Target, a DUF1905 domain-containing protein from Propionibacteriales: MKFTAELLATGKNTAGFEVPEPVVEALGGGARPKVSVTVNGFTFRTSIARMGGRYLLGVSADRRAEAGVAAGDVLEIDVELDTAPRELDLLHTHRAR

Starting binder, a 126-residue nanobody (VHH), numbered sequentially along the chain: QVQLVESGGGPVEAGGSLRLSCAASGRIPSDYVMAWFRQAPGKEREFLSVLDWKYDSTSIADSVKGRFTMSRDPAKITVYLQMNGLKPEDTAVYYCAAPDPRRARRINRPEQYDDWGQGTQVTVSS

Computed backbone of the complex, before any changes:
């Protein structure tokens, strides 16, 4: 799923995106979904958290550096529910783990 | 495939207000994104704002935050740029634009945009 957002400074050394409520609802992972996120061609795994009636997706300083993004950038965010490894956990002892 | 037509430009006094419109027609995808840029004489195009049509969310450039707002008409594919507290340095040609949604990554970069209107002149005088 794709949406447009500004990378907001959320604290002194923290930054993140506000995720539209319809995006969180369409993901289908509940109120704190685990997601795979792509921004500026860089992909990482994280969770969306609900804080003060808003949905926030944090981007660590290391991830901002790897993606080449900074607070104030306006970006296309591609977010998908991260379900692939969890669906496989039903199998007896996964070799790759 | 998309035609963009700006309107509402013209002369305005410093401190005044103006509302620009951009109507889109043609093949409009459901995840359409529309943005406003401006270009003053001798300068590069400057990002002003973007609206994500699907989620009705906007981002406004810091340089105009608090003075400019972007909105849409949900009954037709039209976005607006409300400009308040206009200054002589706001004099520019104002463009409506749409990016290629399959390639765009940095929405505040003009090179990410394929579809452009013809522009509408805004002239702010003292």
């Amino acid at each position: 799923m794709k949406f447009t957002a500004e990378l907001l400074a959320t604290g002194k050394n923290t930054a993140g995106f506000e995720v539209p409520e319809p995006v969180v609802e369409a993901l289908g992972g509940g109120a704190r979904p685990k997601v795979s996120v792509t921004v500026n061609g860089f992909t990482f795994r994280t969770s969306i958290a609900r804080m003060g009636g808003r949905y926030l997706l944090g981007v660590s300083a290391d991830r901002r550096a790897e993606a080449g993004v900074a607070a104030g950038d306006v970006l296309e965010i591609d977010v998908e529910l991260d379900t692939a490894p969890r669906e496989l956990d039903l199998l007896h002892t996964h070799r790759a783990r | 495939q998309v035609q963009l037509v700006e309107s509402g430009g013209g002369p305005v006094e410093a401190g005044g207000s103006l509302r620009l419109s951009c109507a889109a027609s043609g093949r409009i995808p459901s995840d359409y994104v529309m943005a406003w840029f401006r270009q003053a004489p001798g300068k590069e195009r400057e990002f002003l704002s973007v609206l994500d049509w699907k989620y009705d969310s906007t981002s406004i450039a810091d340089s105009v935050k608090g003075r400019f707002t972007m909105s849409r008409d949900p009954a037709k594919i039209t976005v607006y740029l409300q400009m308040n507290g206009l200054k002589p340095e706001d004099t520019a040609v104002y463009y409506c634009a749409a990016p290629d949604p399959r390639r765009a990554r940095r929405i505040n970069r003009p090179e990410q945009y394929d579809d452009w209107g013809q522009g509408t002149q805004v002239t702010v005088s003292s």

The site on the target took in two stretches of strand (M1 to E6 and G72 to E76), helix residues around P22 and V23, and loop residues N40, G41, G68 and V69. The binder's CDR2 faced the first strand and the helix, CDR3 ran along the second strand, and framework F47 rested on target V74. All structures and binding outcomes here are predictions, with no affinity measurements behind them.

## Mutant 1

D52->T + I107->L + N108->Q was predicted to be strongly deleterious relative to the starting binder. Binder D52 had hydrogen-bonded to the backbone of target T4, while I107 and N108 lay against target V74, with I107 also pairing backbone to backbone. The mutant could not be placed reliably, so these conservative edits could not be judged separately.

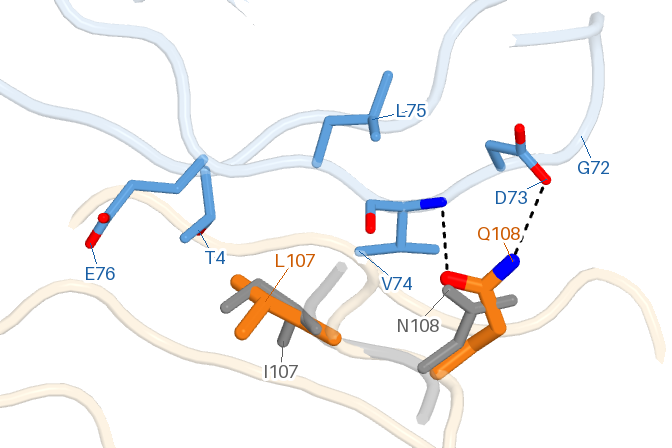
I107->L and N108->Q near target T4 and G72 to E76, with old side chains gray, new ones orange and target residues blue. In every panel, a dashed line is a polar contact in that particular model; a bond that most other predictions lack is treated as absent in the text.

## Mutant 2

Y55->H + S59->K + R105->Q, also made on the starting binder, was predicted to be highly deleterious. The ring of binder Y55 had covered target F3, P20, P22 and V23, S59 had touched target V74, and R105 target N40. No dependable model emerged, though a smaller, more polar histidine may suit that hydrophobic patch poorly.

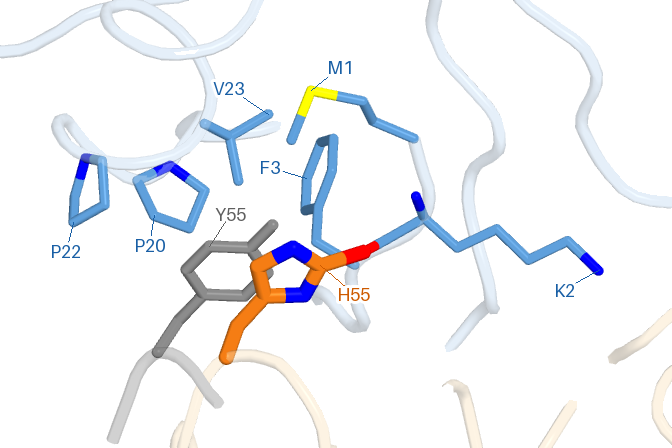
Y55->H beside target F3, P20, P22 and V23.

## Mutant 3

R102->S + I107->V was predicted to be beneficial, and became the best design so far. Binder position 102 had no lasting target contact before or after. V107 kept the backbone hydrogen bond to target V74, but its packing shifted from target T4, V74 and L75 to V74 and E76. Binder R106 gave up its salt bridge to target D73 and settled against L75. Valine is compact and favors strand geometry, which may have helped, though neither edit was tested alone.

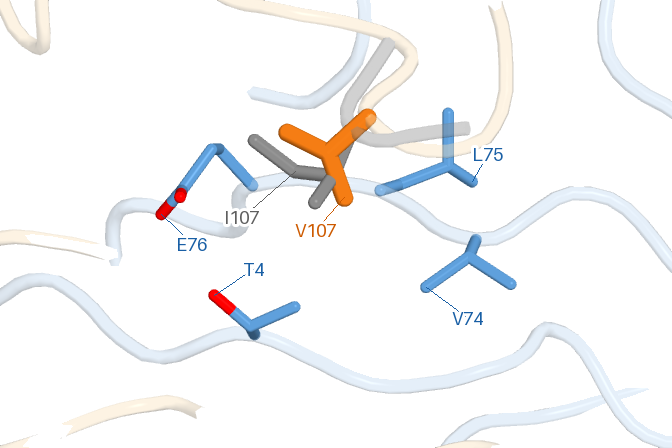
I107->V with target T4, V74, L75 and E76.

## Mutant 4

D52->G + R106->S + N108->G was predicted to be severely deleterious against mutant 3, and its binding mode was uncertain. Binder D52 had held the backbone of target T4, R106 that of G68, and N108 that of V74. Stripping back these side chains probably cost both hydrogen bonds and packing.

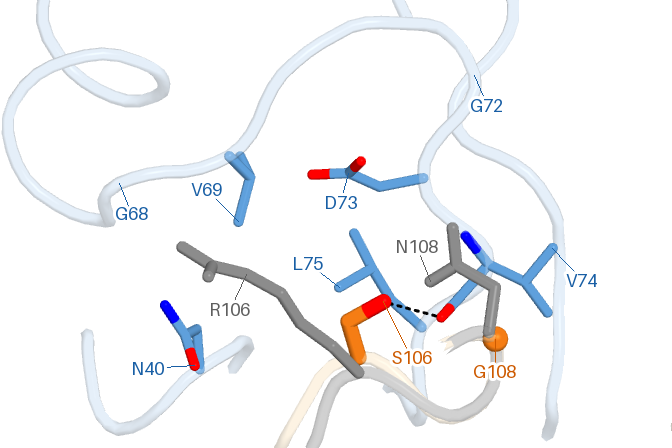
R106->S and N108->G near target G68, D73, V74 and L75.

## Mutant 5

For S59->K + R105->T, the predicted effect was deleterious. Binder K59 reached beyond target V74 to A5 and E6. T105 kept the backbone pairing with target E76 and added a hydrogen bond to N40. Binder R106 regained its salt bridge to target D73, and binder D62 no longer sat near the like-charged target E6. These apparent gains did not explain the result, and mutant 3 stayed ahead.

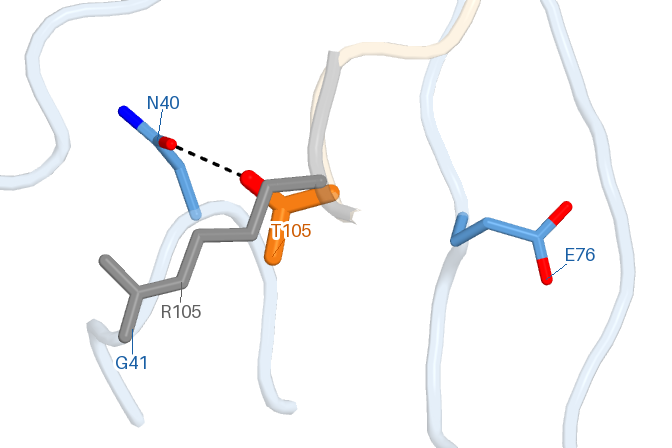
R105->T beside target N40, G41 and E76.

## Mutant 6

D31->N + A104->F + R106->W was predicted to be strongly deleterious. Binder D31 and A104 had only grazed target K2 and E76, respectively, while R106 had engaged target G68 and L75. The new complex could not be modelled with confidence. Two large rings in CDR3 may have crowded its approach to the target strand.

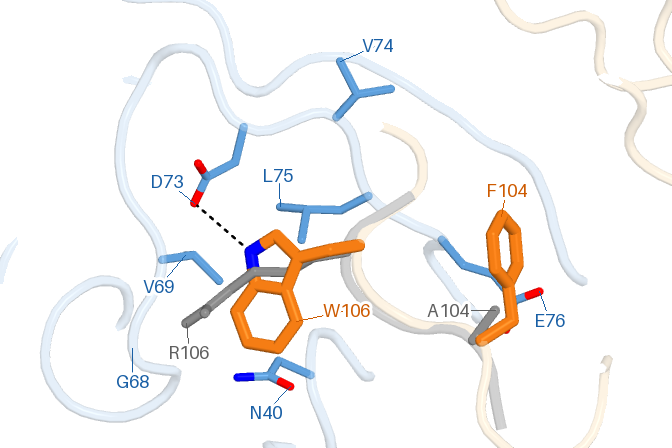
R106->W and A104->F near target N40, G68, L75 and E76.

## Mutant 7

The prediction for V33->Y + V50->F + R105->K was sharply deleterious, with no reliable placement. Binder V33 and V50 had both brushed target T4, so aromatic replacements may have been too large for the space. The milder edit at 105, next to target N40, could not be assessed separately.

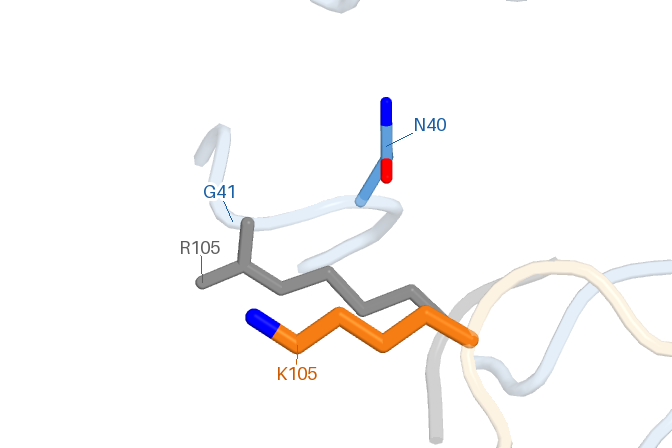
R105->K next to target N40 and G41.

## Mutant 8

V50->L + R105->Y + R106->K was predicted to be deleterious. Binder L50 now packed against target T4, and Y105 kept the arginine's contacts with target N40 and E76. K106 retained the hydrogen bond to target G68, formed a salt bridge with D73 and spread over N40, V69 and L75. Binder V107 lost its packing on target E76, but the contacts gave no clear explanation. Mutant 3 remained the best design so far.

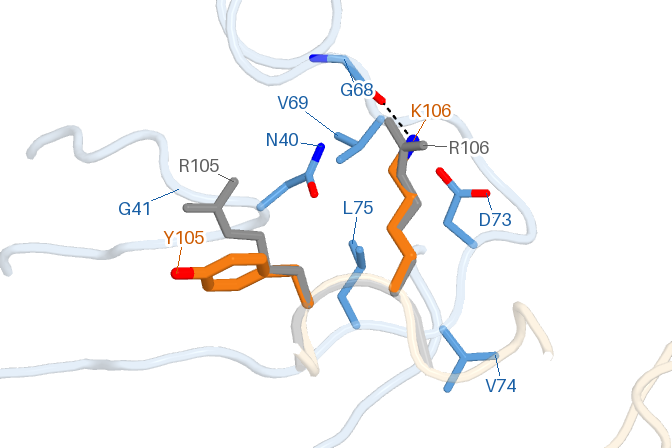
R106->K and R105->Y among target N40, G68, V69, D73 and L75.

## Mutant 9

D52->Y + R106->Y was predicted to be very deleterious and gave no trustworthy complex. Binder D52 and R106 had hydrogen-bonded to the backbone at target T4 and G68, respectively. Rigid, bulky tyrosines may have been unable to fit at one or both places.

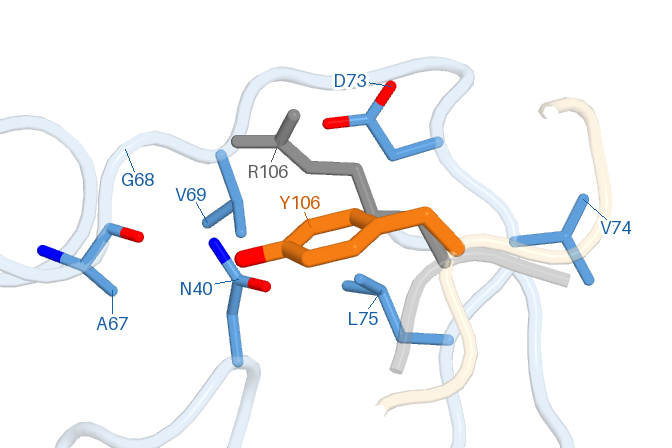
R106->Y laid onto the earlier design's pose, near target N40, G68, V69 and D73.

## Mutant 10

With D52->N + Y55->I + N108->F, the predicted effect was strongly deleterious, and the binder's position was unresolved. Isoleucine removed the ring that binder Y55 had laid over target F3, P22 and V23. Phenylalanine could not supply the side-chain hydrogen bond from binder N108 to the target V74 backbone. Either loss might have outweighed the subtler edit at 52, facing target T4.

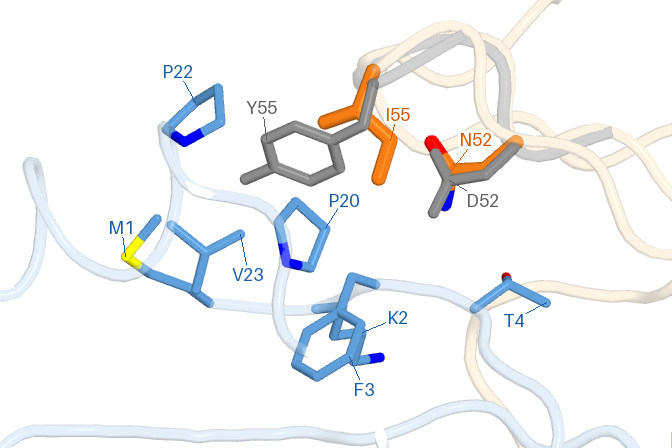
Y55->I and D52->N laid onto the earlier design's pose, near target F3, T4, P22 and V23.

## Mutant 11

Y55->W + R105->G + R106->I was predicted to be beneficial, replacing mutant 3 as the best design so far. Binder W55 still covered target F3, P22 and V23, traded P20 for M1 and hydrogen-bonded to the K2 backbone. An indole suits such a spot, offering a broad nonpolar face and an NH donor.

In CDR3, G105 left target N40 but kept its backbone pairing with E76. I106 lost the hydrogen bond to target G68 and packed against N40, V69 and D73. Binder N108 gained a hydrogen bond to the target G72 backbone. The credit belonged to the edits as a set.

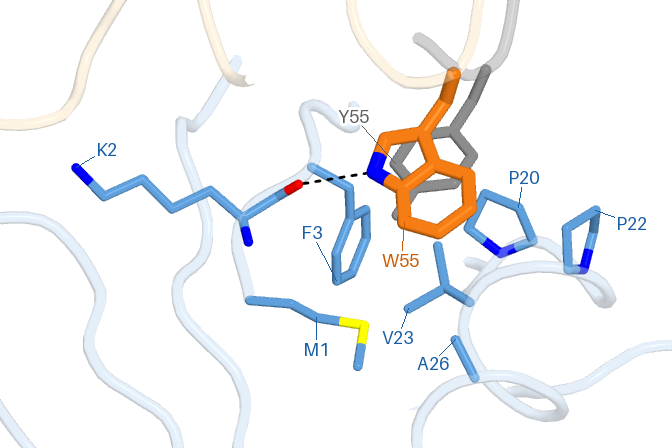
Y55->W with target M1, K2, F3, P22 and V23.

## Mutant 12

D31->N + W55->Y + I106->R was predicted to be strongly deleterious relative to mutant 11. Binder N31 lost the aspartate's contact with target K2, and Y55 no longer engaged target M1 or K2. R106 recovered its bond to target G68 and its salt bridge with D73, but binder R109 lost its own salt bridge to D73, and N108 let go of target G72 and D73. The restored arginine may have displaced its neighbors' interactions.

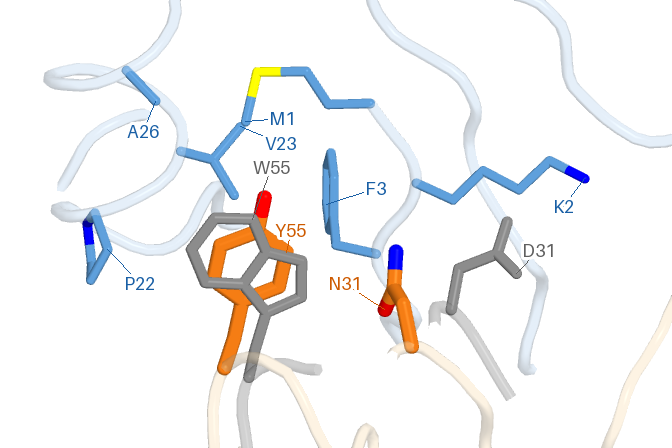
W55->Y and D31->N near target M1, K2, F3, P22 and V23.

## Mutant 13

D52->N + S57->T + S59->T, made on mutant 11, was predicted to be beneficial and became the best design so far. Binder D52 had packed on target F3 and T4 and bonded to the T4 backbone, whereas N52 simply hydrogen-bonded to T4. Like the serines before them, binder T57 only skimmed target T4 and T59 lay against V74. A neutral amide may be easier to bury than a carboxylate, and threonines favor strands, but the contacts did not settle the cause.

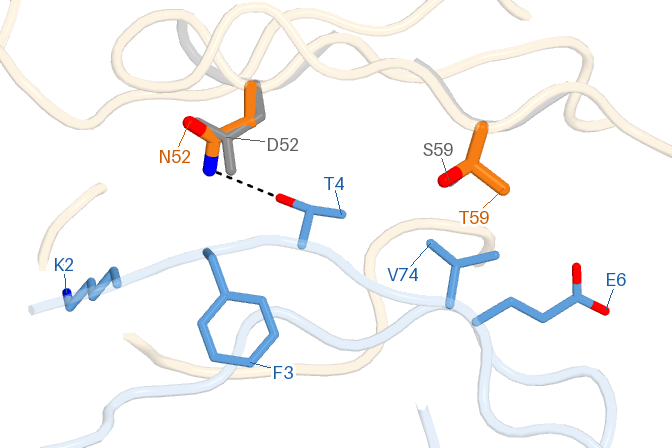
D52->N and S59->T with target F3, T4, E6 and V74.

## Mutant 14

Against mutant 13, N52->V + I106->Y + R109->N was predicted to be severely deleterious, with no credible binding mode. Valine lacked the polar group that binder N52 had offered target T4, and asparagine lacked the charge that had paired binder R109 with target D73. Tyrosine also added bulk where I106 had fitted against target N40 and V69.

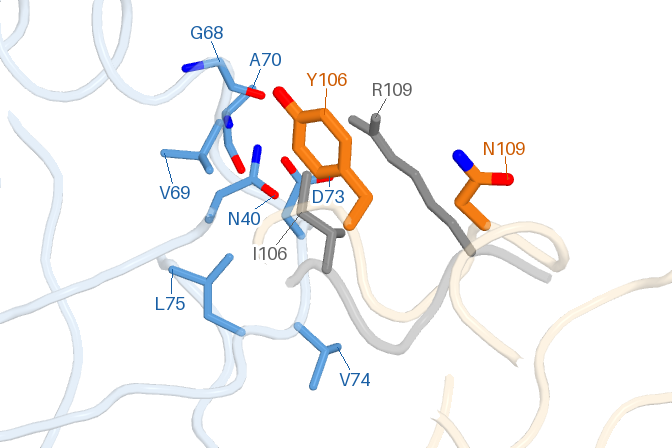
I106->Y and R109->N laid onto the earlier design's pose, near target N40, V69 and D73.

## Mutant 15

W55->Y + P101->N + N108->D was predicted to be highly deleterious. Binder Y55 touched only target M1 and K2, leaving the hydrophobic patch, and position 101 lost its backbone hydrogen bond to target K2. D108 kept its packing on target V74 but lost the bonds to the G72 and V74 backbone, plausibly because aspartate cannot donate to carbonyls. Binder N52 also released target T4. New contacts from binder D31 to target K2, and from binder V50 and T59 to target T4, did not compensate.

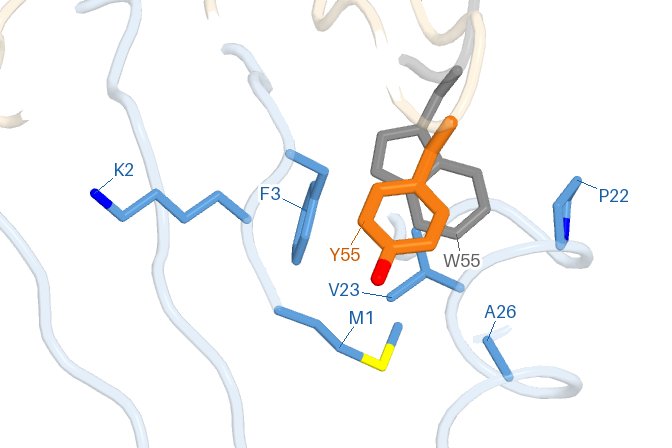
W55->Y beside target M1, K2, F3, P22 and V23.

## Mutant 16

G105->N + N108->Y was predicted to be strongly deleterious, and the binder could not be positioned with confidence. Binder G105 had paired with the target E76 backbone, and N108 had bonded to the backbone of target G72 and V74. Losing that small amide was a plausible cause, though the edit at 105 may have contributed.

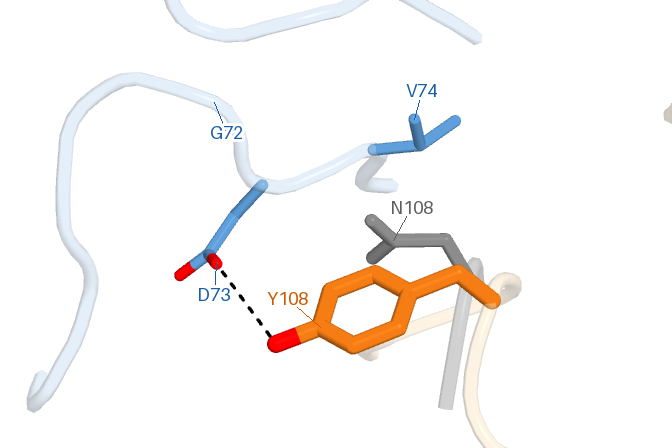
N108->Y with target G72, D73 and V74.

## Final design and site preferences

Mutant 13 was the best overall, with a confidently modelled interface and a far better predicted outcome than the start. It carried D52->N + Y55->W + S57->T + S59->T + R102->S + R105->G + R106->I + I107->V.

Final sequence: QVQLVESGGGPVEAGGSLRLSCAASGRIPSDYVMAWFRQAPGKEREFLSVLNWKWDTTTIADSVKGRFTMSRDPAKITVYLQMNGLKPEDTAVYYCAAPDPSRAGIVNRPEQYDDWGQGTQVTVSS

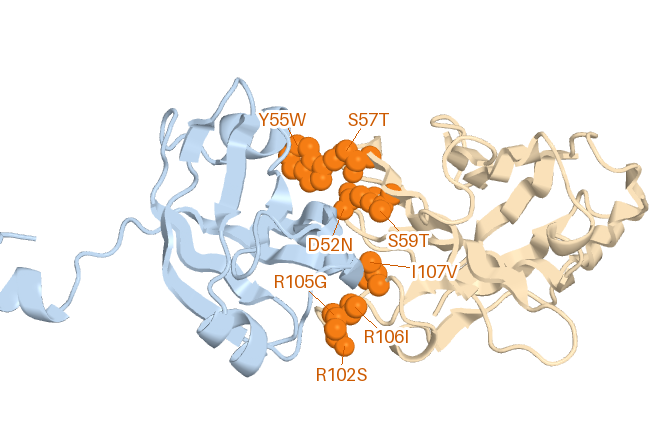
The whole final complex, with the target pale blue, the binder pale orange and side chains that differ from the start as orange spheres.

The predictions favored a binder that engaged both target strands and covered the adjoining hydrophobic patch. In CDR2, that meant tryptophan at 55, over target M1, F3, P22 and V23, and a small polar residue, asparagine, at 52 facing target T4. Binder F47 and T59 packed on target V74, while binder D31 and P101 met target K2.

In CDR3, they favored G105 and V107 pairing with the backbone of target E76 and V74, and a branched aliphatic residue at 106 against target N40 and V69. The amide of binder N108 bonded to the target G72 and V74 backbone, and a positive charge at 109 paired with target D73.

Since edits always came in groups, the cautions apply to combinations. The predictions disfavored every mutant that replaced binder N108, put an aromatic ring at 106, or swapped in a smaller residue at 55. Those with added bulk at 33, 50 or 104, or lysine at 59, also fared worse, and extra contacts or salt bridges alone did not signal better predicted binding.